Q: How does this 65-residue minibinder sit on its target, sarcosine oxidase from an unclassified Bradyrhizobium?

Target, possibly one domain of the protein: MALSSIEIFNLSFLPRSGFKGGGTLSAMQARGLTFENQPNRAFRQDDGTLCLVLAATEVFLLGSLGGNNTRLEELETTWHIEDAKGSYLMPRCHTHAWFALEGDRVPEMLAKLCAVDFRPSVFGDLSIAQTSVARLNSIVLRADLEKRRIYHLLADSTCSSYMLACLKDAAEEFGGRVKDAERLLS

Starting binder: MKKLKFTYLPTDYEELIKEAVEEAVEDVLNGKEKNYIVITLGDKDFVVPFKKTEDGEVEVEVIEV

Co-folded model of the target and the binder:
Amino acid sequence: MALSSIEIFNLSFLPRSGFKGGGTLSAMQARGLTFENQPNRAFRQDDGTLCLVLAATEVFLLGSLGGNNTRLEELETTWHIEDAKGSYLMPRCHTHAWFALEGDRVPEMLAKLCAVDFRPSVFGDLSIAQTSVARLNSIVLRADLEKRRIYHLLADSTCSSYMLACLKDAAEEFGGRVKDAERLLS
Amino acid sequence: MKKLKFTYLPTDYEELIKEAVEEAVEDVLNGKEKNYIVITLGDKDFVVPFKKTEDGEVEVEVIEV
């Protein structure tokens, strides 16, 4: 057995949020997020959260692996429909399961479940693919931790057990195992 | 509750949107829900703010986002 060339982490306990609407990019910048209007790109924030620009009208926010999520929580708690200005809070924490994958053979593993090429030569850090994975509409993001190449997978939370089973099955050929999320959390 | 006024209602998914709004309005009026709902149908999302008028009606505008 390879000494676990692929590790699977369930990060669904971490906060997630999202905003959608024609005014979203302006509203998020006014509220202190830093990013560019580049669909299917992610942008690291100074508190460790990730801002995923999914479209010109939609962002998805991933909580910090380092545990500082005060600003993300504040973005949700201070938002009100009365002053939305075309940017609407989308429930994401309970609608999307969140997995992370690490290992040199993760692109080969994902090729069993998805038609997109995730090799690092063609799928760079902070790139996003909105695509089908294991027949589920999914968001795949590469967001490295320094020199560690990490792929993140977001999918419908009601299908979390199914997705995890598919990930485990696809990873088995590569010695893949589910690991404690503490291995990613500093 | 008995008097919903749609100031805009898109033709796509009209019956499903109406049903979701009608199911939610009582909880909104009773303070059990936020003063808006989000409806996801197919690849579309709709946001529906509820506004109480002085006449006791509830105005809704269905916003596709």

A: All structures and outcomes here are computed, not measured. The binder lays its strands against the target: Y36 meets target W79 and I81, P49 meets I81, V38 meets M90, and V47, I63 and V65 gather around Y88. Binder D45 forms a salt bridge with target K20, and binder N35 hydrogen-bonds to target E82.

Q: What does the substitution V47Y do?

A: The candidate ranks worse than the start. The valine, on the binder's third strand, rests against target Y88. Tyrosine may be too bulky there, but the variant has no reliable pose to confirm that.

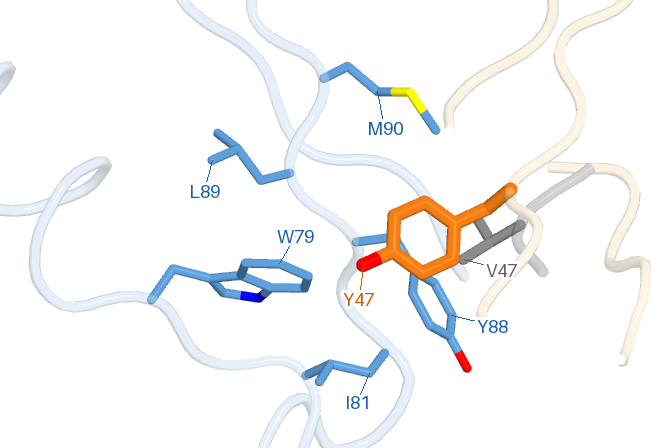
V47Y near target W79, I81, Y88, L89 and M90, with the old side chain gray, the new one orange and target residues blue. Here and below, any dashes link polar atoms that lie close in one sampled model; some don't hold up in repeat predictions, and the text doesn't count them.

Q: And F50L, on the same strand?

A: It is predicted to bind better and becomes the current lead. Neither side chain keeps a steady contact with the target. Binder N35 gains a contact with target I81, so the effect may be indirect.

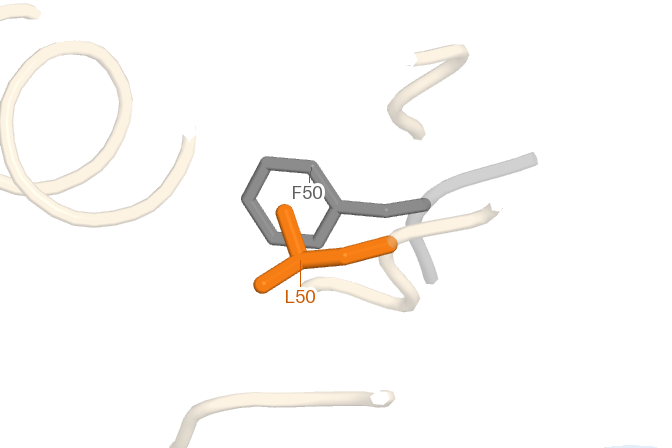
F50L, with no target residue close enough to draw.

Q: How does D45E fare?

A: The modelled interface improves, and the substitution is kept. Aspartate, also on the third strand, pairs with target K20 and touches M90. Glutamate retains both and adds a salt bridge to target R92. Its extra methylene probably supplies the reach, which seems to outweigh approaching the like charge of target E58.

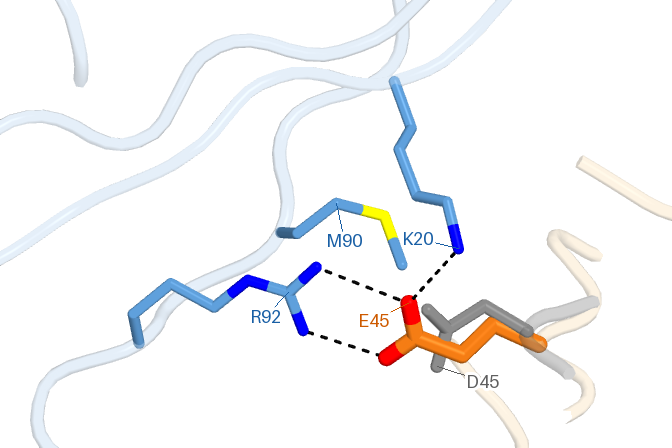
D45E beside target K20, M90 and R92.

Q: What about I63P?

A: It ranks far worse than the current lead. Isoleucine on the fourth strand lies against target Y88, whereas the proline variant cannot be placed with confidence. Proline lacks a backbone amide hydrogen and restricts the chain, so it may disrupt the strand.

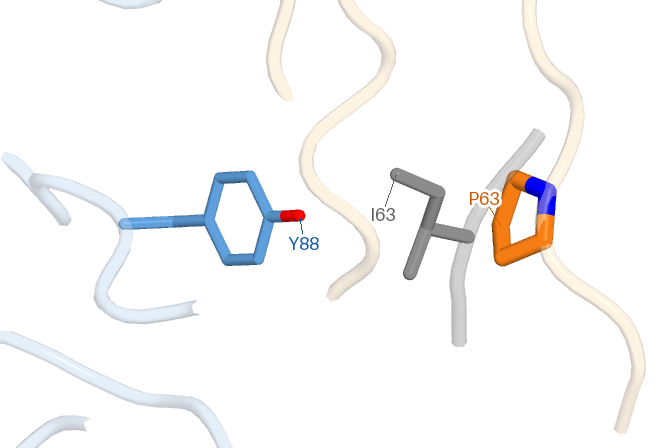
I63P near target Y88, with the variant laid onto the earlier design's pose.

Q: What happens with V47L?

A: This is expected to be a much weaker binder. Valine's contact with target Y88 gives way to an uncertain pose. Since tyrosine also falls short, the site may need a small, beta-branched side chain, a shape that suits strands.

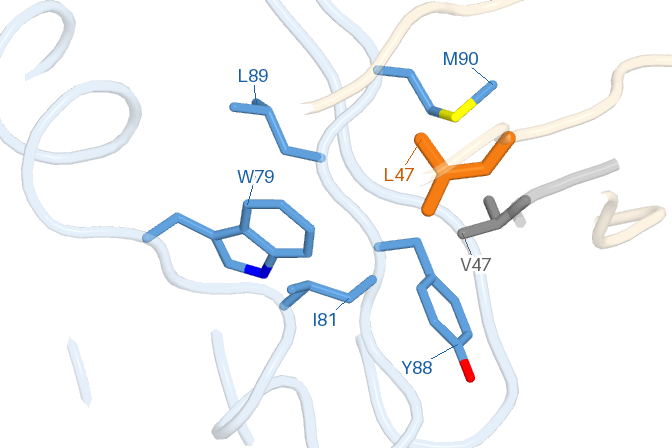
V47L among target W79, I81, Y88, L89 and M90.

Q: And K3E/L29K/K34E together?

A: The candidate is superior by the score, so all three carry forward. On the first strand, K3 has no lasting partner, while E3 touches target P91 and H94 and hydrogen-bonds to the latter. Nearby, binder M1 gains target L89 and P91, and binder K5 gains T95. Binder positions 29, in the helix, and 34, in a loop, make no steady target contact before or after. The first strand's engagement may explain the gain, but no single substitution can be credited.

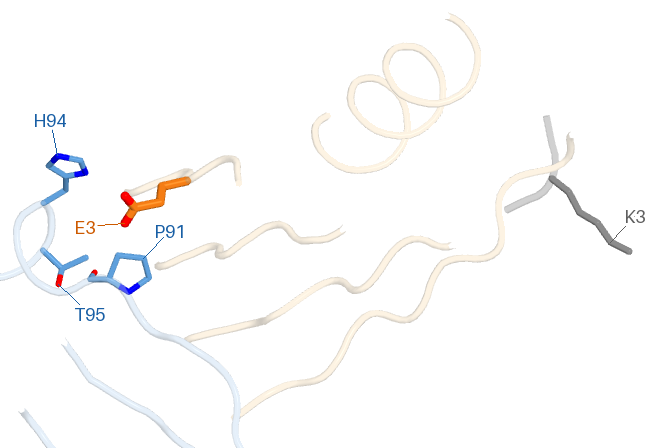
K3E near target P91, H94 and T95, with the old binder laid onto the new pose.

Q: What comes of Y36F?

A: The modelled interface deteriorates sharply. Tyrosine on the second strand touches target W79, I81, Y88 and L89, and hydrogen-bonds to the L89 backbone. Phenylalanine keeps only W79 and I81, suggesting that the hydroxyl anchors the ring. Elsewhere, hydrogen bonds form to target D156 and E82, but those to H94 and N137 disappear.

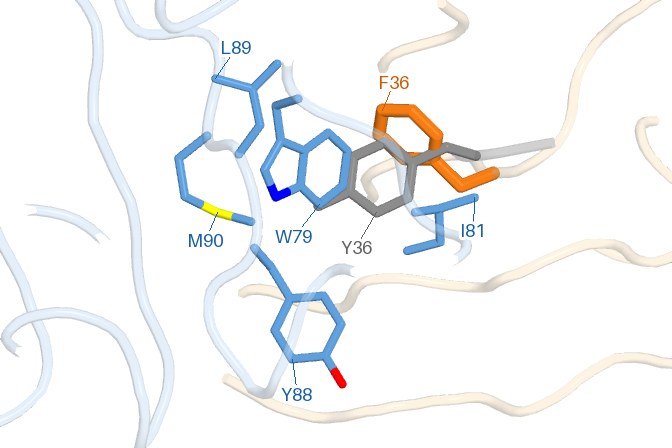
Y36F with target W79, I81, Y88, L89 and M90.

Q: How does E3L compare?

A: It ranks better and becomes the current lead. Leucine gives up the hydrogen bond to target H94, stays against P91 and H94, and adds T95. Nonpolar coverage of this patch seems to be worth more than that bond.

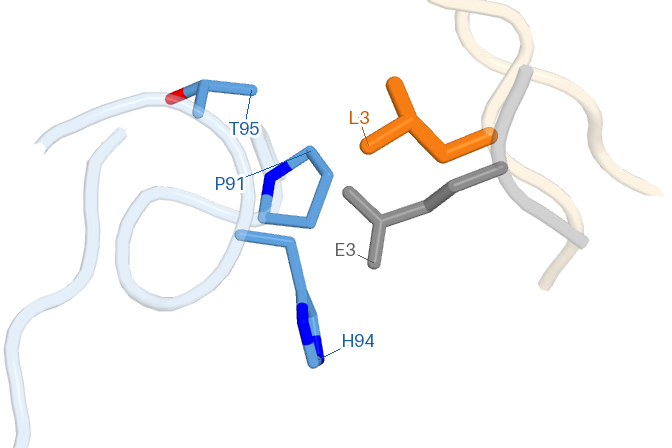
E3L beside target P91, H94 and T95.

Q: What does I63L do?

A: It is expected to be a stronger binder, and it is kept. Both isomers lean on target Y88, so the contacts do not explain the difference.

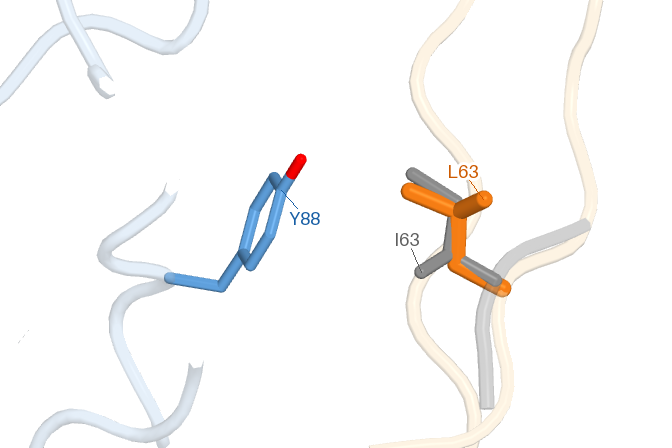
I63L next to target Y88.

Q: And E45V?

A: That candidate is far inferior by the score. Valine touches target K20 and M90 but cannot form glutamate's salt bridges to K20 and R92. Binder M1 also loses target L89, and binder L3 loses P91 and H94. Taken with D45E, this suggests that both charge and reach matter here.

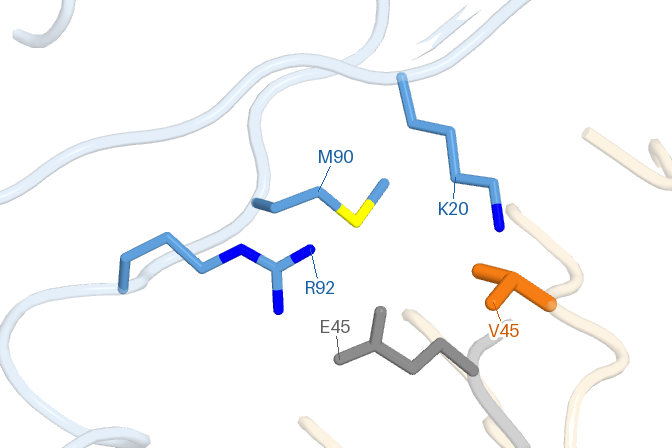
E45V near target K20, M90 and R92.

Q: Where does L3W land?

A: It is predicted to bind much worse. Tryptophan meets the same target residues as leucine, P91, H94 and T95, but binder K5 loses T95 and binder T7 loses its hydrogen bond to target T158. The large ring may push the neighbouring stretch of the binder out of place.

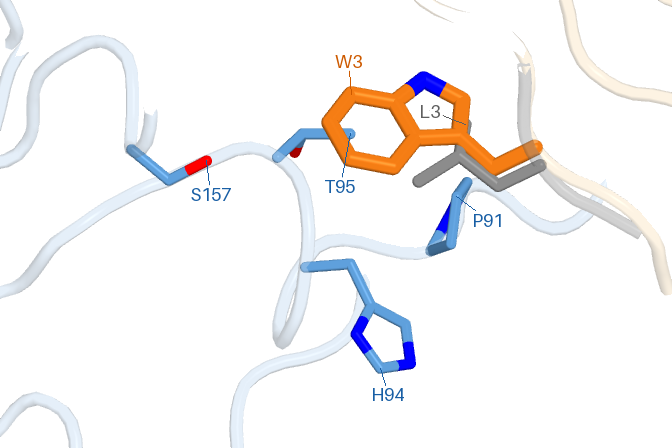
L3W with target P91, H94, T95 and S157.

Q: What about Y36W?

A: It ranks worse than the current lead. Tryptophan holds target W79 and I81 but loses Y88 and L89, including the backbone hydrogen bond, and binder V38 loses target M90. The indole can donate a hydrogen bond, though presumably not from where tyrosine's hydroxyl sits.

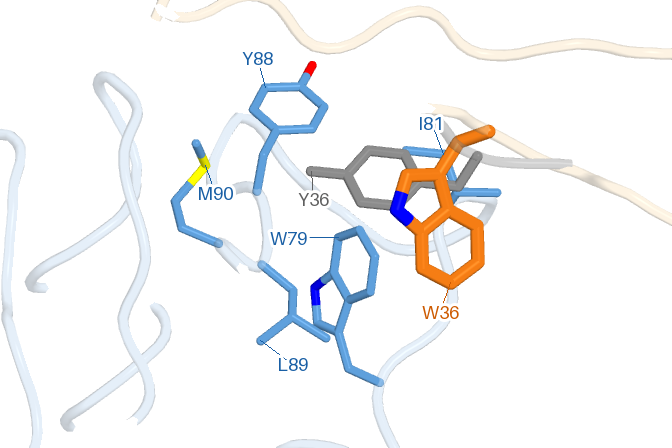
Y36W among target W79, I81, Y88, L89 and M90.

Q: How does V65I turn out?

A: It ranks about the same, so valine stays. At the binder's C-terminus, both residues touch target K20 and M90 and hydrogen-bond to K20 through their backbone. Isoleucine also reaches target Y88, with no evident benefit.

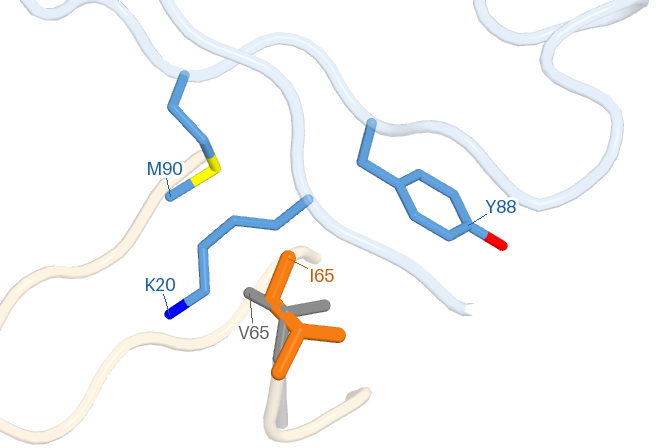
V65I beside target K20, Y88 and M90.

Q: And Y36L?

A: The modelled interface deteriorates. Of tyrosine's partners, leucine retains only target W79, although binder P49 gains Y88. Phenylalanine, tryptophan and leucine all lose the bond to the target L89 backbone, which supports its importance, but the contacts do not explain why phenylalanine costs so much.

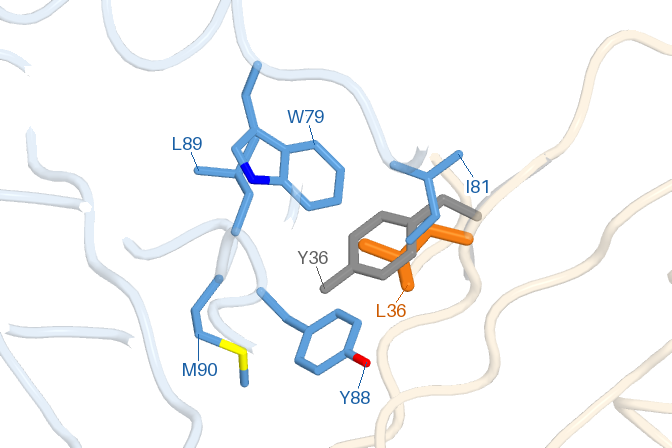
Y36L near target W79, I81, Y88, L89 and M90.

Q: What is the effect of T7V?

A: The candidate is inferior by the score. Threonine, in a binder loop, sits against target T158 and hydrogen-bonds to it. Valine is similar in shape but has no hydroxyl and only grazes T158, while binder V38 loses target M90. The polar contact is probably what suits this spot.

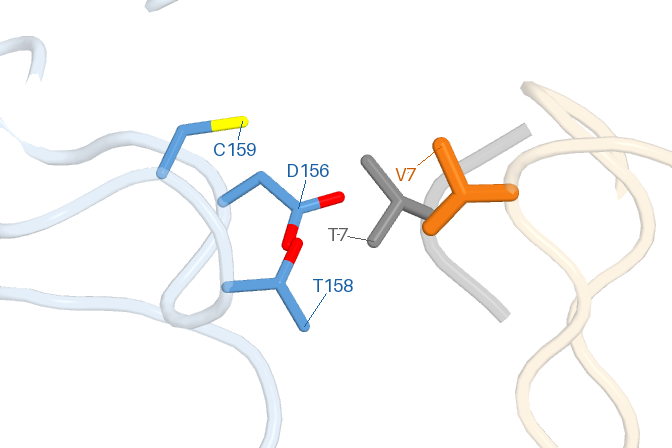
T7V with target D156, T158 and C159.

Q: How does N35L fare?

A: It is predicted to bind far worse. The loop asparagine touches target I81 and hydrogen-bonds to E82, and leucine holds neither. Binder E34 also comes close to target E82, so repulsion between the two acids may add to the loss.

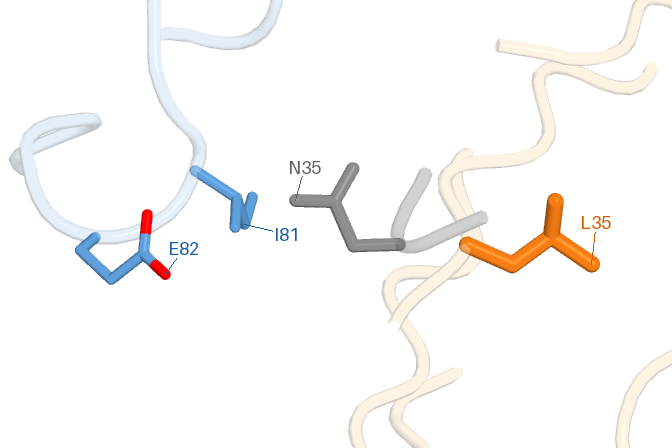
N35L beside target I81 and E82.

Q: Which design is best overall?

A: The one carrying K3L/L29K/K34E/D45E/F50L/I63L. It ranks far better than the start, and its interface is predicted with confidence.

Its sequence: MKLLKFTYLPTDYEELIKEAVEEAVEDVKNGKEENYIVITLGDKEFVVPLKKTEDGEVEVEVLEV

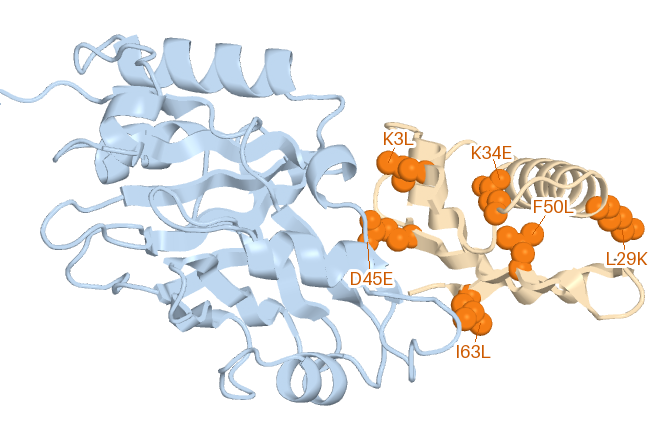
The final complex, with the target pale blue, the binder pale orange and side chains that differ from the start as orange spheres.

Q: What does this target want from a binder?

A: The predictions favor a largely nonpolar sheet face over target W79, I81 and Y88 through P91. On the binder, that means tyrosine at 36 to bond with the target L89 backbone, compact valine at 47 and leucine at 63 against target Y88, and leucine at 3 over target P91, H94 and T95. Position 65 accepts valine or isoleucine.

Around that face, they favor matched polar partners: glutamate at 45 for target K20 and R92, asparagine at 35 for target E82, and threonine at 7 for target T158. They disfavor making those three nonpolar, replacing the tyrosine at 36, enlarging 47, placing tryptophan at 3, or putting proline into the strand at 63.